# Nanobody variants against archaeoflavoprotein AfpA

The target was archaeoflavoprotein AfpA from a Candidatus Helarchaeota archaeon.

Target sequence: MVKKLLWGITGSGDHIEEIVDLIIKIQNDFELKITVILSKNGELILKFYKMLKKLRDNLKDVKVEKGPNSPFIVGKMQTGYFDYIVISPVSGNTVAKITYGIADSLISNGVAQALKGAQKVYIFPTDQERPDTTTVLPSGKTFVLKNRRIDLENIEQLRQMEDVIILKNYEDIYNVIKNTI

Starting nanobody, numbered sequentially along the chain: QVQLQESGGGLVQAGGSLRLSCAASGGTISLYVMGWFRQAPGKEREFVAASIWAIDYTYYADSVRGRFTISRDNAKNTVYLEMNSLKPEDTAVYYCAAIRPRGYPISDAENYDFWGQGTQVTVSS

Predicted starting complex, target first:
């Protein structure tokens, strides 16, 4: 039976070109049925980097978010229909929503329901390797941006969750699939 | 273990306003997702609103969006629900609830661990 992979793309431009190429490589190298879902901001980012056409030309099943339950995918994410659930890249906003169970978008709802269903989810957050940004105020005083700290705190909280696997590098999912398919 | 006490319910005419309070003890509300749910006679509890201090986030059911406002006062360890433009359909027992985050949907009552006793809100036509 051909294994099934869901790949969610959110609105982060970091590594977006490489990630599209990786999805295509994974399709070529493995026997997988791949469904790609795009958040609204993920679609915008792909358009900005001129990667949306490449994605659609190489992947038969690409769906764009219409709402937290549309298109119909969330029930499949919850019930083990997908052998792999990968969310990459993941913006800091989406990490926060996943961490706190804010199910108000297709990807955040899909992940919340998948976790409730004890389904494994692989997540690549783009901001995880930038622990703090020190900003120098006009006075010369240093200031640490609170939102960047909260992003790292959210990632660490998410890492502690059963069924969540944080990918250190965007490439890591390739080896996960290679070793487990 | 956090304990929750609602107050501020009562009888109000349609179009009126009420403000509910939820005082917390035995725990600091900033560490929790704080939610409001309601239950009308013969119906299941339904989600109303939630507040997450850590990320400065509020979330509302569609039926109350724009009419209800959830807020909090961390110094008083209290969460509020300000209800405006009330309708007879808003008549229910209103419950305050809390959960430490697990990534499960915050709109589902079954995911909340701590509950208040409820306060009655009755909206007359």
């Amino acid at each position: 039976m051909v294994k099934k992979l869901l790949w969610g793309i959110t609105g982060s431009g970091d590594h977006i070109e490489e990630i599209v190429d990786l999805i295509i490589k994974i399709q070529n190298d493995f026997e997988l049925k791949i469904t790609v879902i795009l958040s609204k901001n993920g679609e915008l980012i792909l358009k900005f980097y001129k990667m949306l056409k490449k994605l659609r030309d190489n992947l038969k099943d690409v769906k764009v978010e219409k709402g937290p339950n549309s298109p119909f995918i969330v029930g499949k994410m919850q019930t083990g229909y997908f052998d792999y659930i990968v969310i990459s890249p993941v913006s800091g906003n989406t990490v926060a929503k996943i961490t706190y169970g804010i199910a108000d978008s297709l990807i955040s709802n899909g992940v919340a329901q998948a976790l409730k269903g004890a389904q494994k989810v692989y997540i690549f957050p783009t901001d995880q390797e930038r622990p703090d940004t020190t900003t120098v105020l006009p006075s010369g005083k240093t200031f640490v941006l609170k939102n960047r700290r909260i992003d790292l705190e959210n990632i660490e909280q998410l890492r502690q969750m059963e069924d969540v696997i944080i990918l250190k590098n965007y490439e890591d999912i390739y080896n996960v699939i290679k070793n487990t398919i | 273990q956090v304990q929750l006490q609602e107050s501020g319910g009562g009888l109000v005419q349609a179009g009126g306003s009420l403000r509910l309070s939820c005082a917390a003890s035995g725990g600091t509300i900033s560490l929790y997702v704080m939610g409001w749910f309601r239950q009308a006679p013969g119906k299941e509890r339904e989600f109303v609103a939630a507040s997450i201090w850590a990320i400065d986030y509020t979330y509302y059911a569609d039926s109350v969006r724009g009419r209800f406002t959830i807020s909090r006062d961390n110094a008083k360890n209290t969460v509020y629900l300000e209800m405006n433009s009330l309708k007879p359909e808003d008549t229910a027992v209103y419950y305050c609830a809390a959960i430490r985050p697990r990534g499960y949907p915050i709109s589902d009552a079954e995911n909340y661990d701590f509950w208040g006793q409820g306060t009655q809100v009755t909206v007359s036509s």

All structures and outcomes here were computed, and none was measured experimentally.

1. In the binder's CDR3, Pro101 to Gly was paired with Glu110 to Tyr. The proline had packed on target Tyr100, and the glutamate had formed a salt bridge with target Lys116. The variant ranked far lower than the starting design, which remained the incumbent. No reliable pose emerged, possibly because glycine loosened the loop while tyrosine removed a charge pair.

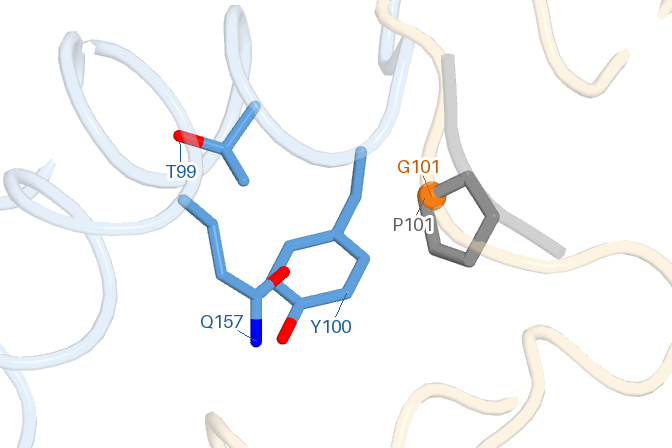
Pro101 to Gly near target Thr99, Tyr100 and Gln157, with the old side chain gray, the new one orange and target residues blue. These views use one predicted model apiece and draw its polar contacts as dashes; the text goes by what most predictions agree on, which may be fewer bonds.

2. The swaps were Tyr57 to Phe in CDR2 and Ile106 to Met in CDR3. Tyr57 had touched target Ile102 and hydrogen-bonded to target Asp104; Ile106 had lain against target Gly101, sharing a backbone hydrogen bond. Predicted affinity fell sharply, and both were dropped. The binding mode was unresolved, but phenylalanine lacks the hydroxyl that probably bonded to the aspartate.

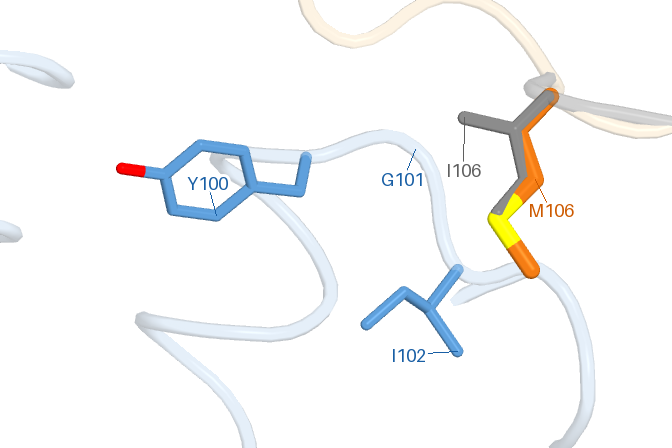
Ile106 to Met beside target Tyr100, Gly101 and Ile102.

3. Ile52 to Ala in CDR2 came with Glu110 to Gln. Ile52 had rested on target Tyr100 and Ile102, while Glu110 had paired with target Lys116. This variant ranked worse and was discarded. Ala52 kept only the tyrosine contact, neutral Gln110 merely grazed the lysine, and binder Ile55 lost target Ile150. Thinner packing and the missing salt bridge could each have contributed.

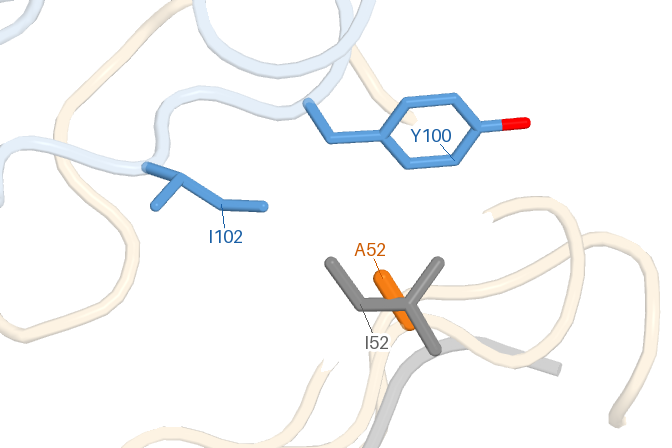
Ile52 to Ala with target Tyr100 and Ile102.

4. CDR3 received Gly103 to Ser and Asn111 to Gln. The glycine had lightly touched target Ile98, Thr99, Gly101, Ala112, Leu115 and Met161, and the asparagine had hydrogen-bonded to target Lys116. The result was a much poorer predicted binder, so the incumbent stayed. No dependable pose was found; the glycine's close surroundings may leave no room for a side chain.

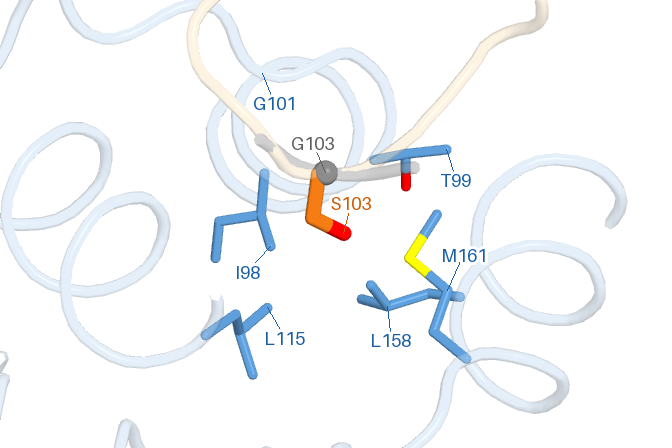
Gly103 to Ser among target Ile98, Thr99, Gly101, Leu115 and Met161.

5. Ser107 to Asn and Asp108 to Glu changed CDR3 neighbours that had no steady target contact. The variant outperformed the incumbent in silico and replaced it. Glu108 hydrogen-bonded to target Gln113 and formed a salt bridge with target Lys116, while Asn107 brushed target Ala103. Binder Pro105 also gained packing on that glutamine and lysine. Glutamate's extra reach was a plausible cause, although neither swap was tried alone.

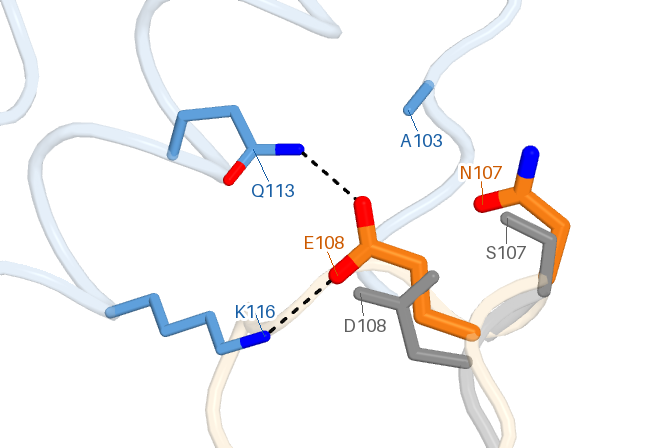
Asp108 to Glu and Ser107 to Asn with target Ala103, Gln113 and Lys116.

6. Pro101 to Leu altered the residue lying on target Tyr100, and Gly103 to Ala added a methyl near target Ile98 and Leu115. The pair ranked far lower and was not kept. With no trustworthy pose, the cause was uncertain, but proline's rigidity and glycine's small size may both have shaped this turn.

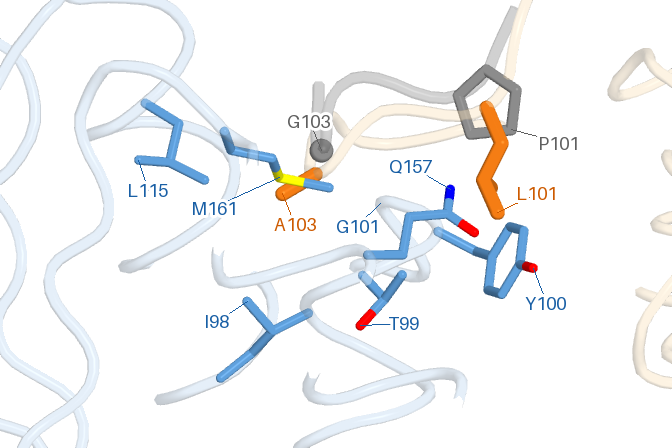
Pro101 to Leu and Gly103 to Ala, overlaid on the earlier pose, near target Ile98, Tyr100 and Leu115.

7. Gly103 to Asp was combined with Pro105 to Arg. The glycine had skimmed a largely nonpolar target patch, and the proline had packed on target Ala112, Gln113 and Lys116. Predicted affinity fell steeply, leaving the incumbent in place. The variant could not be placed confidently. Aspartate may have been costly to bury, and the lysine may have repelled arginine.

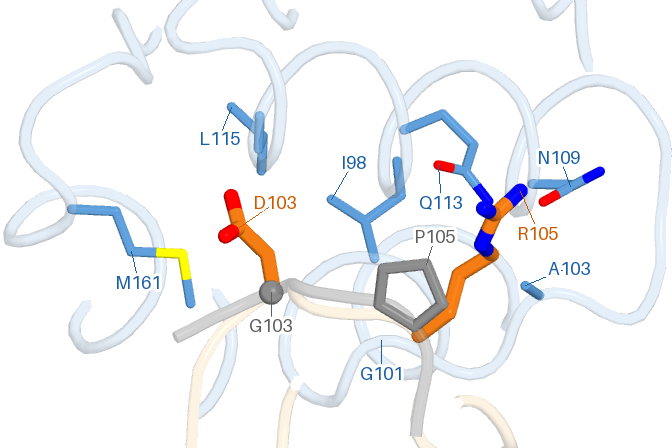
Gly103 to Asp and Pro105 to Arg, overlaid on the earlier pose, near target Ile98, Gln113 and Leu115.

8. Ile52 to Val shortened the side chain on target Tyr100 and Ile102, and Tyr104 to Trp enlarged the CDR3 ring on target Leu115 and Lys116. The variant ranked higher and became the incumbent. Both new residues kept the same partners, so the contacts did not explain the gain. The broader indole may have covered the leucine and the lysine's hydrocarbon stem more fully.

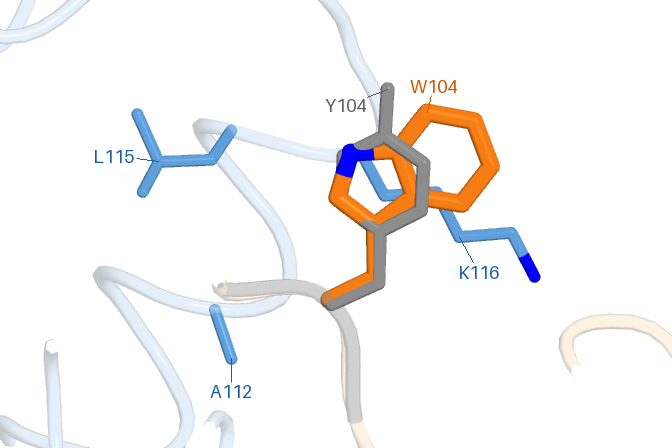
Tyr104 to Trp beside target Ala112, Leu115 and Lys116.

9. Val52 to Ile restored the original residue against target Tyr100 and Ile102, while Glu108 to Pro replaced the partner of target Gln113 and Lys116. This ranked far worse, and neither swap was retained. Ile52 packed on the same residues, but Pro108 made no steady contact. The lost polar bonds, perhaps with a strained backbone, seemed the likelier cause.

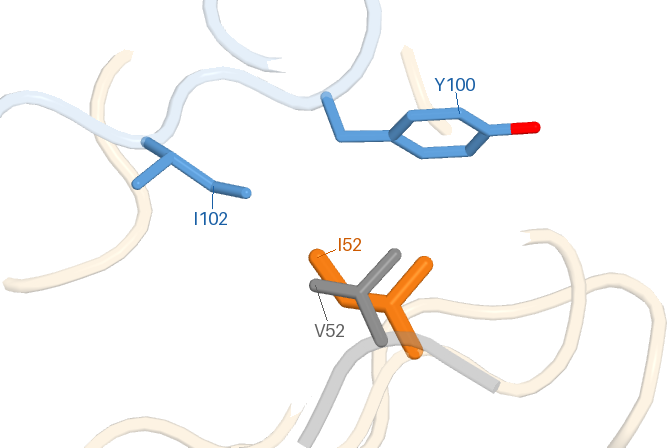
Val52 to Ile with target Tyr100 and Ile102.

10. Val33 to Ala in CDR1 accompanied Glu108 to Leu. The valine had just reached target Tyr100, and the glutamate had bonded to target Gln113 and Lys116. The variant underperformed badly in silico and was set aside. Ala33 lost contact, and Leu108 only grazed the glutamine. As with proline, the result suggested that position 108 benefited from a carboxylate.

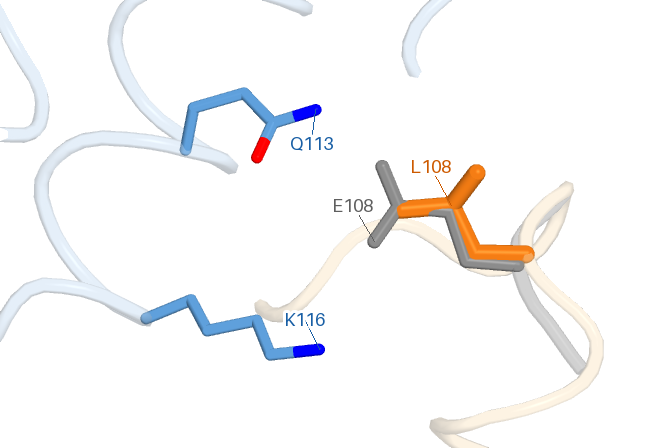
Glu108 to Leu near target Gln113 and Lys116.

11. Tyr57 to Lys was tried with Ile106 to Tyr. In the incumbent, Tyr57 had packed on target Lys97 and Ile102 and bonded to target Asp104; Ile106 had contacted target Gly101 and Ile102. A much poorer predicted binder resulted and was dropped. No credible pose was obtained. Lysine probably replaced the ring's packing poorly and brought like charges together.

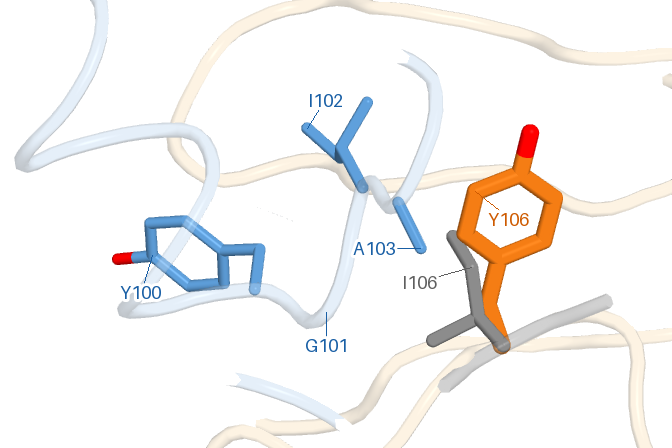
Ile106 to Tyr beside target Tyr100, Gly101, Ile102 and Ala103.

12. The swaps were Ile55 to Trp in CDR2 and Asn111 to Trp. Ile55 had nestled against target Ala96, Tyr100 and Ile150, and Asn111 had packed on and bonded to target Lys116. The incumbent stayed, as the variant ranked far lower. Its pose was uncertain; either indole may have been too bulky, and the amide's hydrogen bond was forfeited.

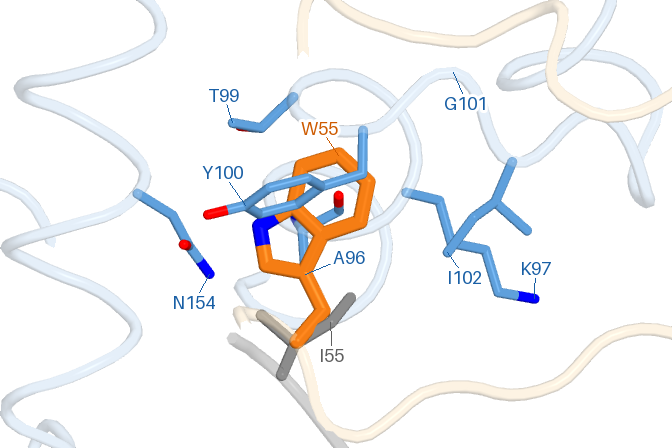
Ile55 to Trp, overlaid on the earlier pose, near target Ala96, Lys97 and Tyr100.

13. Gly103 to Met and Asn107 to Leu changed residues in light contact with the target, the first around Ile98 and Leu115, the second at Ala103. Predicted affinity fell a long way, and both were discarded. No convincing pose formed. A nonpolar side chain at 103 had fared as poorly as polar ones, suggesting a lack of space.

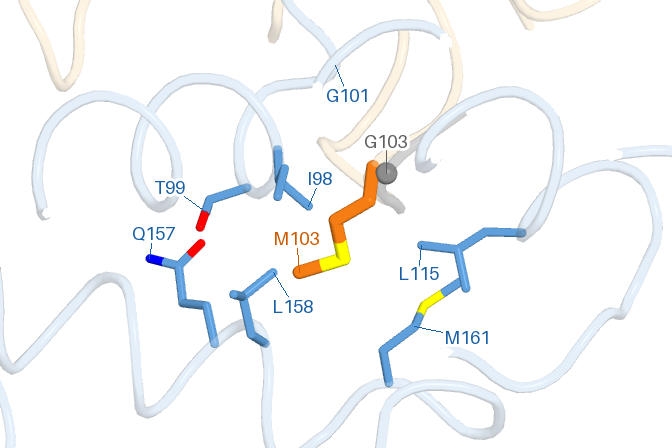
Gly103 to Met among target Ile98, Thr99, Leu115 and Met161.

14. Ile55 to Phe was paired with Pro105 to Gln. The isoleucine had touched target Ala96, Tyr100 and Ile150, and the proline target Ala112, Gln113 and Lys116. The variant ranked much worse and was not adopted. It had no settled binding mode, perhaps because the ring crowded position 55 or CDR3 lost proline's compact packing.

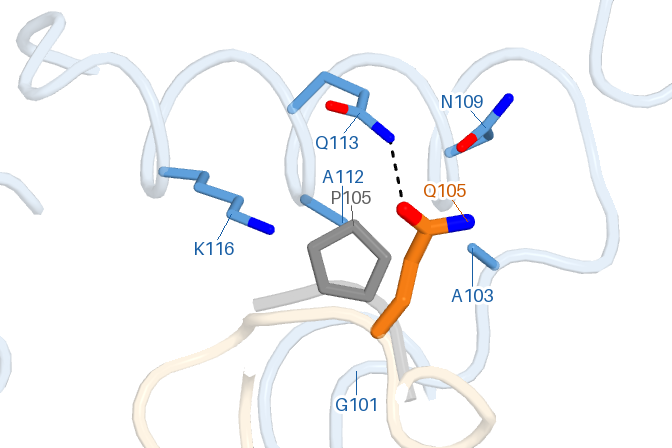
Pro105 to Gln near target Ala112, Gln113 and Lys116.

15. CDR2 received Val52 to Ala and Tyr57 to Asp. Both old residues had packed on target Ile102, and the tyrosine had bonded to target Asp104. The variant heavily underperformed the incumbent in silico and was dropped. No reliable pose was available, but both swaps removed nonpolar surface, and the target's aspartate may have repelled the new one.

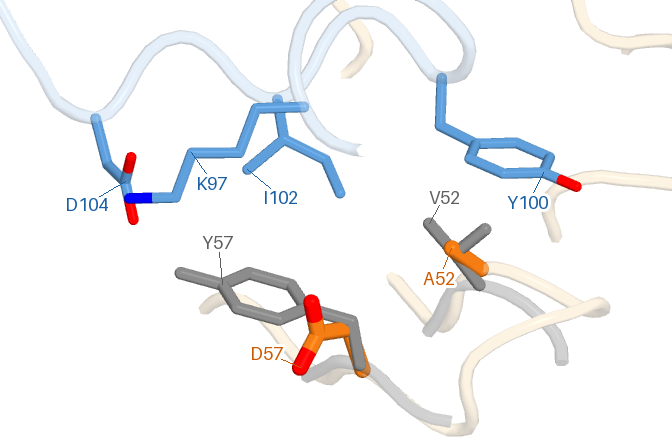
Tyr57 to Asp and Val52 to Ala with target Lys97, Tyr100, Ile102 and Asp104.

16. Ile106 to Tyr returned, with Asn107 to Val. Ile106 had lain on target Gly101 and Ile102, and Asn107 had brushed target Ala103. This ranked far lower, so the incumbent stood. Tyr106 kept the packing and backbone bond, Val107 lost contact, and binder Gly103 gained a backbone bond to target Thr99. However, binder Ala54 lost target Tyr100, and binder Tyr57 and Tyr59 lost their bond and packing, respectively, with target Asp104. The larger ring may have shifted CDR2 away.

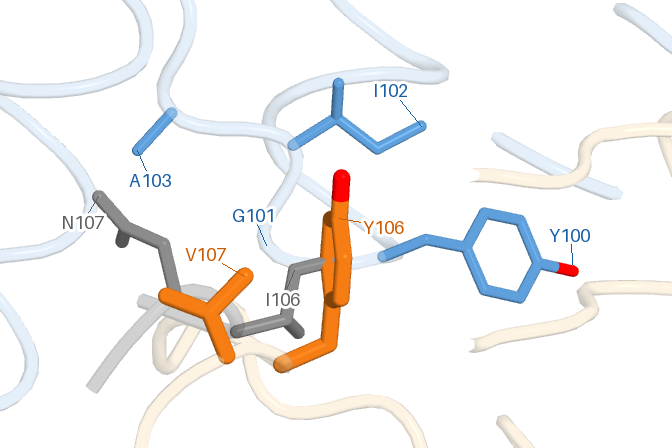
Ile106 to Tyr and Asn107 to Val beside target Tyr100, Gly101, Ile102 and Ala103.

17. Pro101 to Ser, at the contact with target Tyr100, accompanied Ile106 to Tyr, at target Gly101 and Ile102. Predicted affinity fell markedly, and neither was kept. No confident placement resulted. Lost loop rigidity and added bulk were both plausible causes.

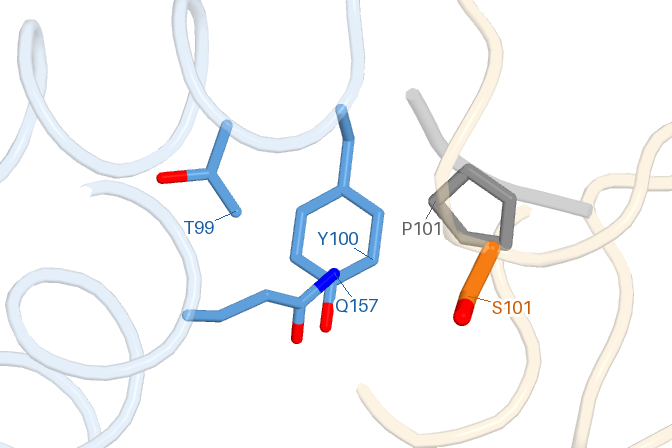
Pro101 to Ser, overlaid on the earlier pose, near target Thr99, Tyr100 and Gln157.

The best design was variant 8, carrying Ile52 to Val, Tyr104 to Trp, Ser107 to Asn and Asp108 to Glu. It ranked far higher than the start, with a moderately confident predicted interface.

Final sequence: QVQLQESGGGLVQAGGSLRLSCAASGGTISLYVMGWFRQAPGKEREFVAASVWAIDYTYYADSVRGRFTISRDNAKNTVYLEMNSLKPEDTAVYYCAAIRPRGWPINEAENYDFWGQGTQVTVSS

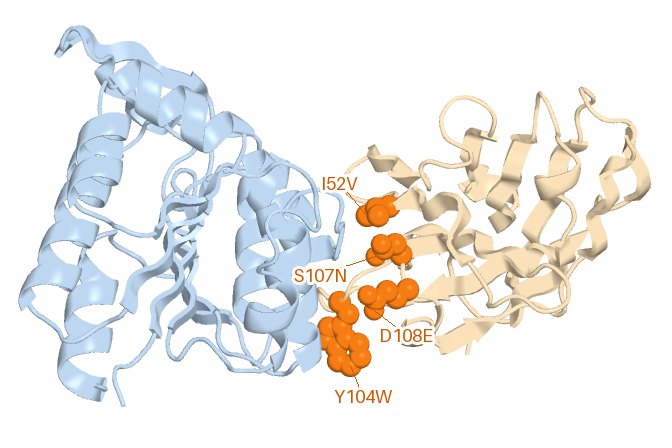
The final complex, with the target pale blue, the binder pale orange and side chains differing from the start as orange spheres.

Because swaps came in pairs, single-position preferences remain inferences. In CDR2, the predictions favored branched aliphatic residues at 52 and 55 around target Tyr100, with Tyr57 and Tyr59 reaching target Asp104. In CDR3, they favored prolines at 101 and 105, glycine at 103, and Ile106 with its backbone bond to target Gly101. Target Lys116 was best served by Trp104, which also covered target Leu115, and by polar partners Glu108, Glu110 and Asn111. The predictions disfavored variants with any tested side chain at 103, aromatics at 55 or 106, alanine at 52, a replacement for Tyr57 or either proline, or the loss of an acid facing the lysine.